Researcher: A lysine in one of the target's loops meets acidic side chains from two separate loops of the binder. The target is a WYL domain-containing protein from Pseudomonadota, possibly just one domain of it, and the binder is a nanobody, numbered sequentially along its chain.

Target: MQIITAIENKQLLSLTYKGLHRTVEPHAVGRSSTGNDVLRCYQITGAHTESGHDWNILTVAKIENLALTGQNFMAAQPDYKRGDKGMVTIYAEL

Starting nanobody: QVQLVESGGGLAKPGGSLRLSCVATGTLISIYDMGWYRQAPGKDRELVAEIYSSGGTKYADSVKGRFTISRDDAKNAVYLQMSDLKSEDTAVYYCNIENSRAPPNSVYDYEYWGQGTRVTVSS

Modeller: That lysine is the target's K18, paired with the binder's D33 and E98. All structures and binding effects here are computed estimates, untested by experiment. Each mutant builds on the current lead and replaces it only if predicted to be better.

Researcher: Take S53->R + P103->L. In CDR2, S53 hydrogen-bonds to the backbone of target T49; in CDR3, P103 grazes target R40 and W55. Is this a predicted improvement on the starting design?

Modeller: No, roughly equal. R53 rests against target T49 and E50, while L103 meets target H53 and W55 and makes a backbone hydrogen bond to R40. The new contacts may merely offset the lost serine bond.

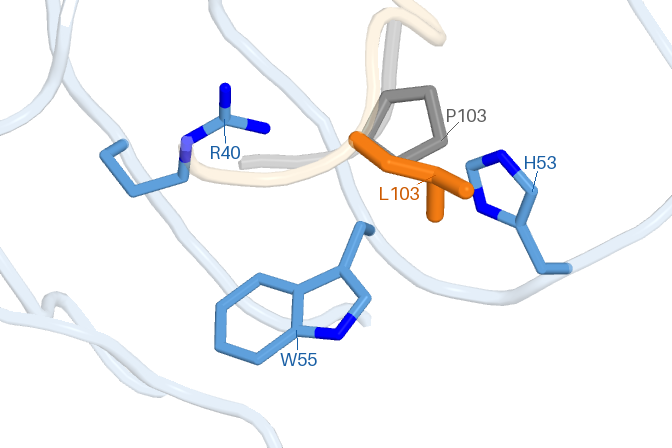
P103->L beside target R40, H53 and W55, with the old side chain gray, the new one orange and target residues blue. Each close-up shows one of several predicted models, with close polar atoms joined by dashes; the text counts only contacts that most of the models share.

Researcher: D33, in CDR1, forms a salt bridge with target K18 and a hydrogen bond to T49, close to the like-charged target E50. S100, in CDR3, bonds to that E50 and pairs backbones with target I57. How does D33->E + S100->A fare?

Modeller: It fares worse in the prediction, with no reliable binding arrangement. A longer acid might fit K18 poorly, and alanine lacks serine's hydroxyl, but their effects can't be separated.

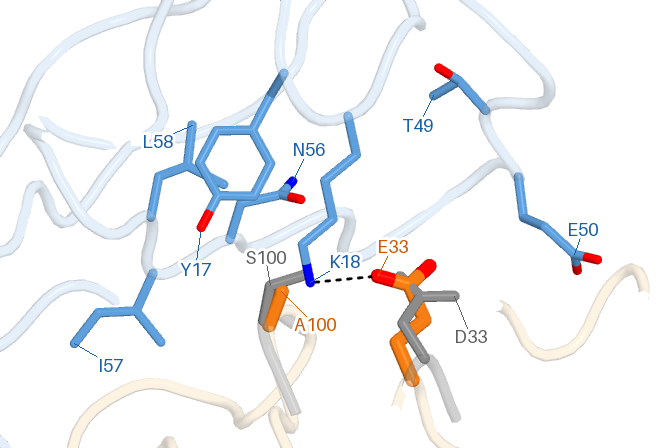
S100->A and D33->E near target K18, T49, E50 and I57.

Researcher: The binder's own E50, in CDR2, forms a salt bridge with target K62, and P104 in CDR3 sits against target R40 and W55. Which way does E50->Q + P104->Y shift affinity?

Modeller: Sharply downward, by prediction, and the docking becomes uncertain. Losing the charge could be responsible, as could swapping a compact, loop-stiffening proline for a large ring.

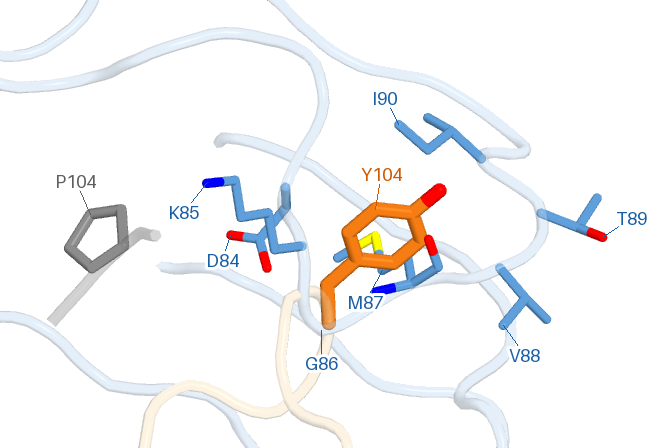
P104->Y, overlaid on the starting design's pose, near target D84, K85 and G86.

Researcher: Would T57->I + S100->D hurt the binder's grip? Its T57, in CDR2, has no consistent contact; S100 bonds to target E50 and the backbone of target I57.

Modeller: No, the modelled grip improves, and this becomes the current lead. The new isoleucine makes no consistent contact either. D100 keeps the backbone pairing and trades the E50 bond for packing against target Y17, while binder E98 stops packing there and bonds to target T59. An extra acid near K18 plausibly helps, though neither change is isolated.

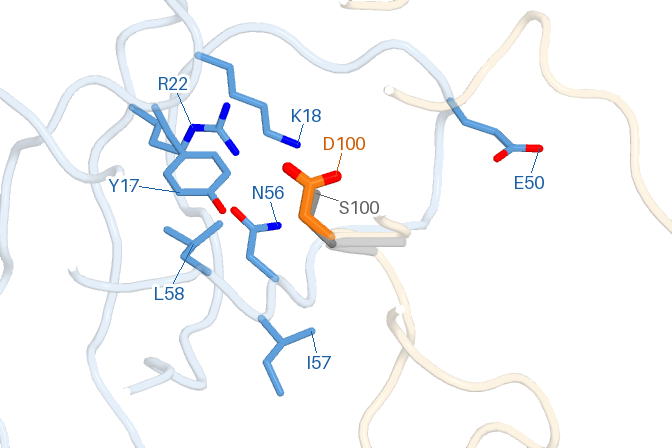
S100->D among target Y17, K18, R22 and I57.

Researcher: E98, in CDR3, bridges target K18 and K62 and hydrogen-bonds to Y17 and T59. D100 touches target Y17 and I57. Is E98->L + D100->T expected to enhance or reduce affinity?

Modeller: Expected to reduce it greatly, with no convincing pose. Two acids vanish from a lysine-rich patch, and leucine offers no hydrogen bonds in exchange, which probably leaves those lysines poorly partnered.

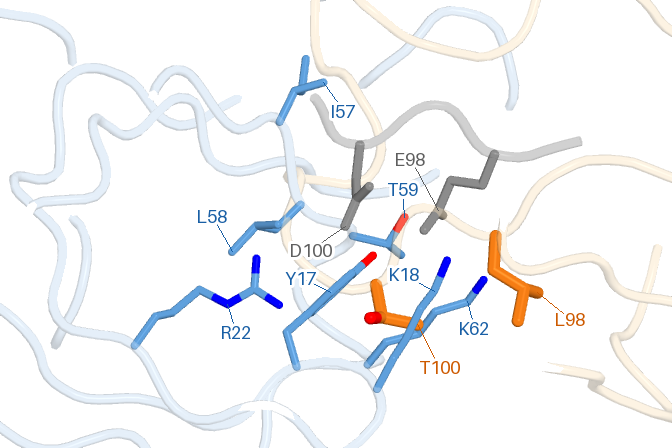
D100->T and E98->L, overlaid on the lead's pose, near target Y17, K18, T59 and K62.

Researcher: D33 lies against target K18 and pairs with its charge. Is D33->L alone a predicted improvement?

Modeller: No, a step backward, and the model finds no dependable placement. Leucine is similar in size but uncharged, so this single change suggests that the aspartate's pairing with K18 matters.

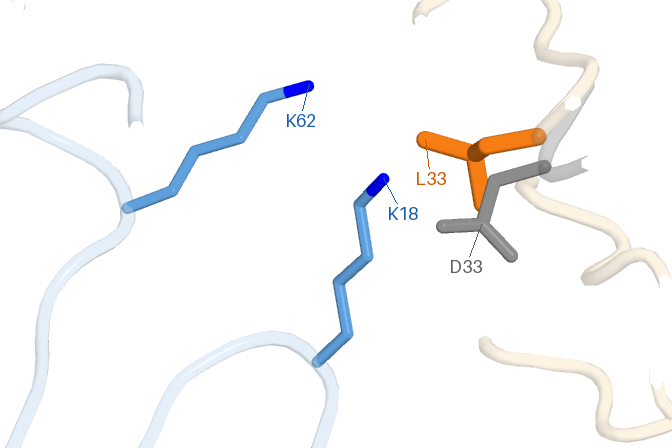
D33->L near target K18 and K62.

Researcher: Y110, in CDR3, rests on target S32 and I57. How does Y110->F fare?

Modeller: About equally in the prediction, so the lead keeps tyrosine. F110 contacts target S32, V38, I57 and G86. The ring seems to do the work on this partly hydrophobic patch, with the hydroxyl dispensable.

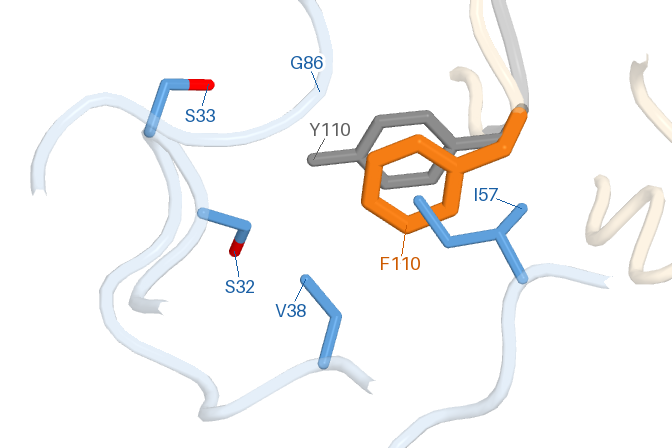
Y110->F beside target S32, V38, I57 and G86.

Researcher: P104 lies against target R40 and W55, and E111 in CDR3 touches and hydrogen-bonds to target T34. Which way does P104->R + E111->R move affinity?

Modeller: Predicted affinity falls steeply, and no trustworthy complex emerges. An arginine beside target R40 may be repelled, and the other may disrupt the T34 bond; either could account for it.

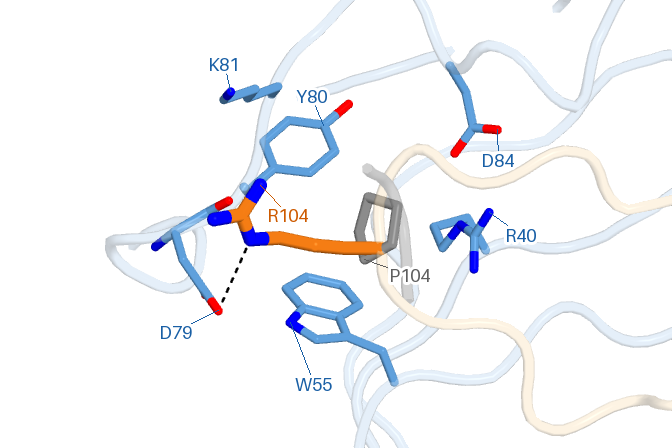
P104->R near target R40, W55, D79 and D84.

Researcher: D109, in CDR3, has no lasting contact with the target. Would D109->E weaken the grip?

Modeller: No, binding is predicted to hold steady. E109 makes no lasting contact either, so lengthening this acid apparently matters little.

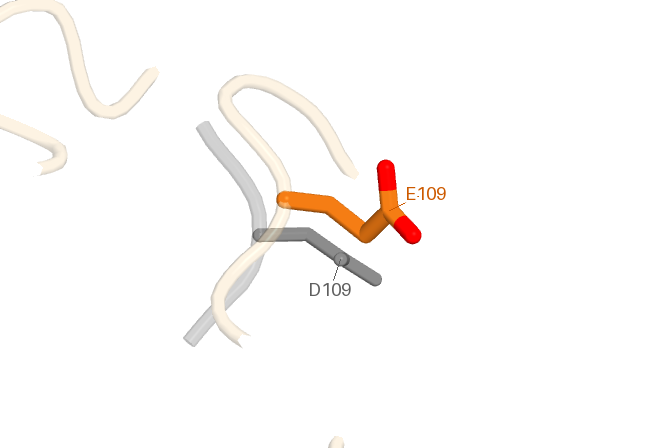
D109->E, with no target residue close enough to be drawn.

Researcher: S54, in CDR2, also lacks a steady contact. Is S54->F expected to enhance or reduce affinity?

Modeller: Expected to enhance it, and F54 joins the current lead. Its ring settles against target L20 and H48, probably burying surface that the short serine cannot reach.

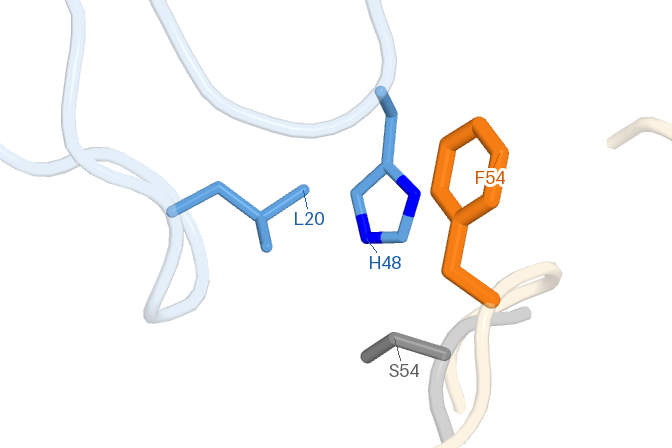
S54->F beside target L20 and H48.

Researcher: E98 forms salt bridges with target K18 and K62 and a hydrogen bond to T59. Is E98->Q a predicted improvement?

Modeller: No, roughly equal, so glutamate stays. Q98 hydrogen-bonds to both lysines, although binder D100 and E111 lose their packing on target Y17 and T34, respectively. A polar group with this reach appears sufficient, even without charge.

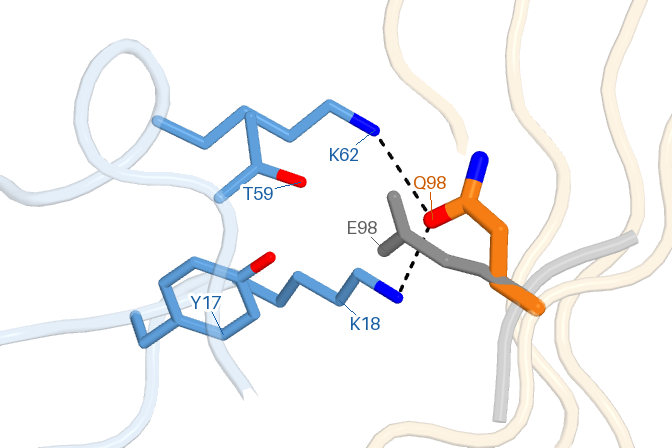
E98->Q among target Y17, K18, T59 and K62.

Researcher: With E98 bridging those lysines, and CDR3's R101 forming a salt bridge to target D54, how does E98->D + R101->T fare?

Modeller: Much worse in the prediction, without a credible pose. Aspartate may be too short to serve both lysines, but the D54 pairing is removed too, so reach is only one possible explanation.

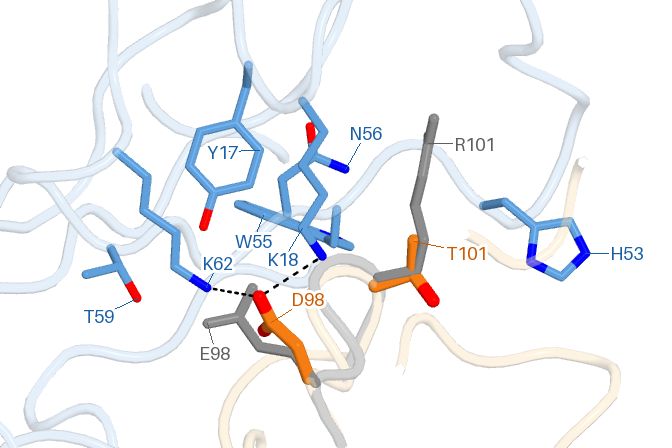
R101->T and E98->D near target K18, H53, W55 and K62.

Researcher: Y32, in CDR1, has no regular contact. Y110 now hydrogen-bonds to target S32 and rests on S32, V38 and I57. Which way does Y32->L + Y110->F shift affinity?

Modeller: Upward, by prediction, and both changes enter the current lead. F110 loses the hydrogen bond but adds target G86, and binder D100 gains packing on target K18. L32 has no regular contact. Since Y110->F alone is neutral in an earlier lead, L32 may help indirectly, but the contacts don't settle it.

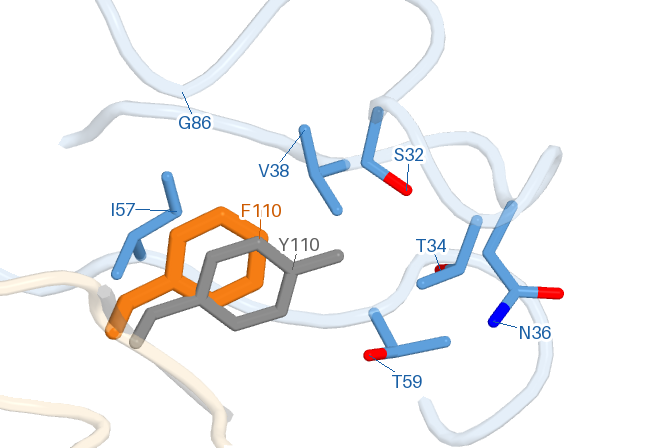
Y110->F near target S32, V38, I57 and G86.

Researcher: A102, in CDR3, bonds through its backbone to target R40, and E111 bonds to and touches target T34. Would A102->F + E111->R hurt the grip?

Modeller: Yes, modelled binding weakens greatly. F102 keeps the backbone bond, but R111 leaves T34 for target T59, and binder F110 loses touch with target G86. Added bulk or reversed charge may unsettle this stretch of CDR3.

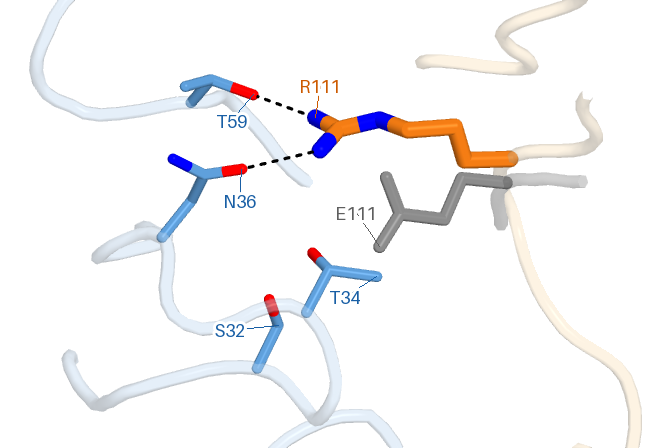
E111->R near target S32, T34, N36 and T59.

Researcher: D33 pairs with target K18, and E111 with target T34. Is D33->Y + E111->L expected to enhance or reduce affinity?

Modeller: Expected to reduce it heavily. Y33 touches K18 without a salt bridge, and L111 only brushes target T34 and N36. Elsewhere on the binder, D100 switches from K18 to target R22, E50 picks up K18, and E98 bonds to target Y17. That reshuffling apparently cannot replace the lost polar contacts.

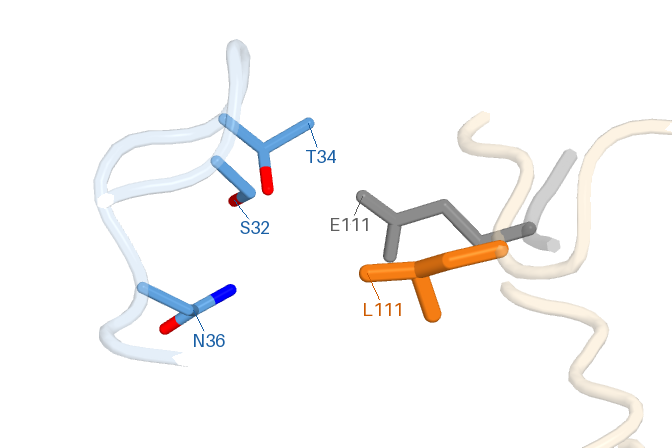
E111->L beside target S32, T34 and N36.

Researcher: A102 has its backbone bond to target R40, and S106 in CDR3 just skims target K85. Is A102->Y + S106->R a predicted improvement?

Modeller: No, a large step backward. Y102 keeps the bond and R106 still only skims K85. Binder E98 gains bonds to target Y17 and T59, and D100 a salt bridge to target R22. These contacts don't explain the drop; crowding at 102 or repulsion from K85 is conjecture.

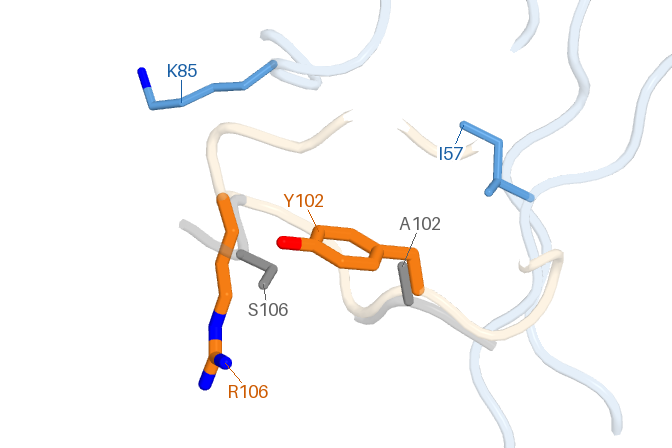
A102->Y and S106->R near target I57 and K85.

Researcher: D33 pairs with target K18, while F110 covers target S32, V38, I57 and G86. How does D33->K + F110->N fare?

Modeller: Far worse in the prediction, with no well-defined pose. Lysine would put a positive charge against K18, and asparagine gives up the ring's packing. Both probably cost something.

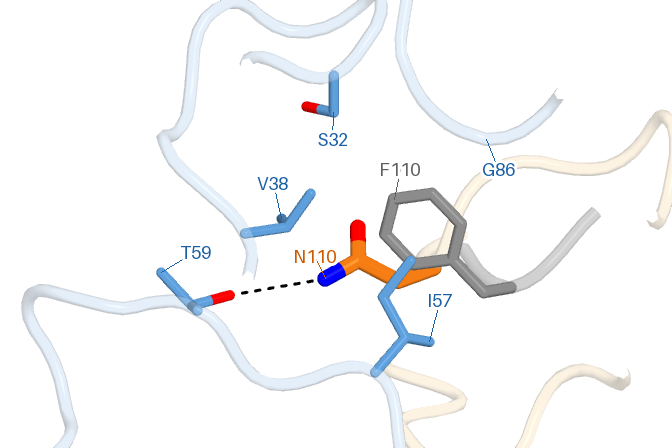
F110->N near target S32, V38, I57 and G86.

Researcher: Which design comes out best overall?

Modeller: The one carrying Y32->L + S54->F + T57->I + S100->D + Y110->F. It is predicted to bind far better than the start, with moderate confidence in its interface.

Final nanobody: QVQLVESGGGLAKPGGSLRLSCVATGTLISILDMGWYRQAPGKDRELVAEIYSFGGIKYADSVKGRFTISRDDAKNAVYLQMSDLKSEDTAVYYCNIENDRAPPNSVYDFEYWGQGTRVTVSS

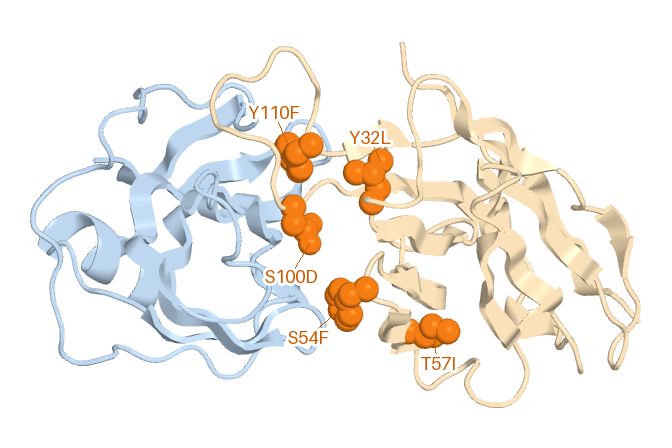
The final complex, with the target pale blue, the binder pale orange and side chains differing from the start as orange spheres.

Researcher: What does this target want from a binder?

Modeller: The predictions favor acidic and polar partners for its lysines. Binder D33, E98 and D100 gather around target K18, while binder Y37, E50 and E98 meet target K62. Position 33 does best as aspartate, and 98 accepts glutamate or glutamine.

They also favor aromatic rings on either side: phenylalanine at binder 54 against target L20, and phenylalanine or tyrosine at 110 over target V38 and I57. The rest of CDR3 does best with its backbone bond to target I57 intact, A102 at R40, P104 against R40 and W55, and E111 at T34.

They argue against a hydrophobic residue at 33 and, more tentatively because the changes come in pairs, against bulk at 102 or 104, leucine or aspartate at 98, loss of the acid at 50 or 111, and new positive charges facing the target's lysines or R40.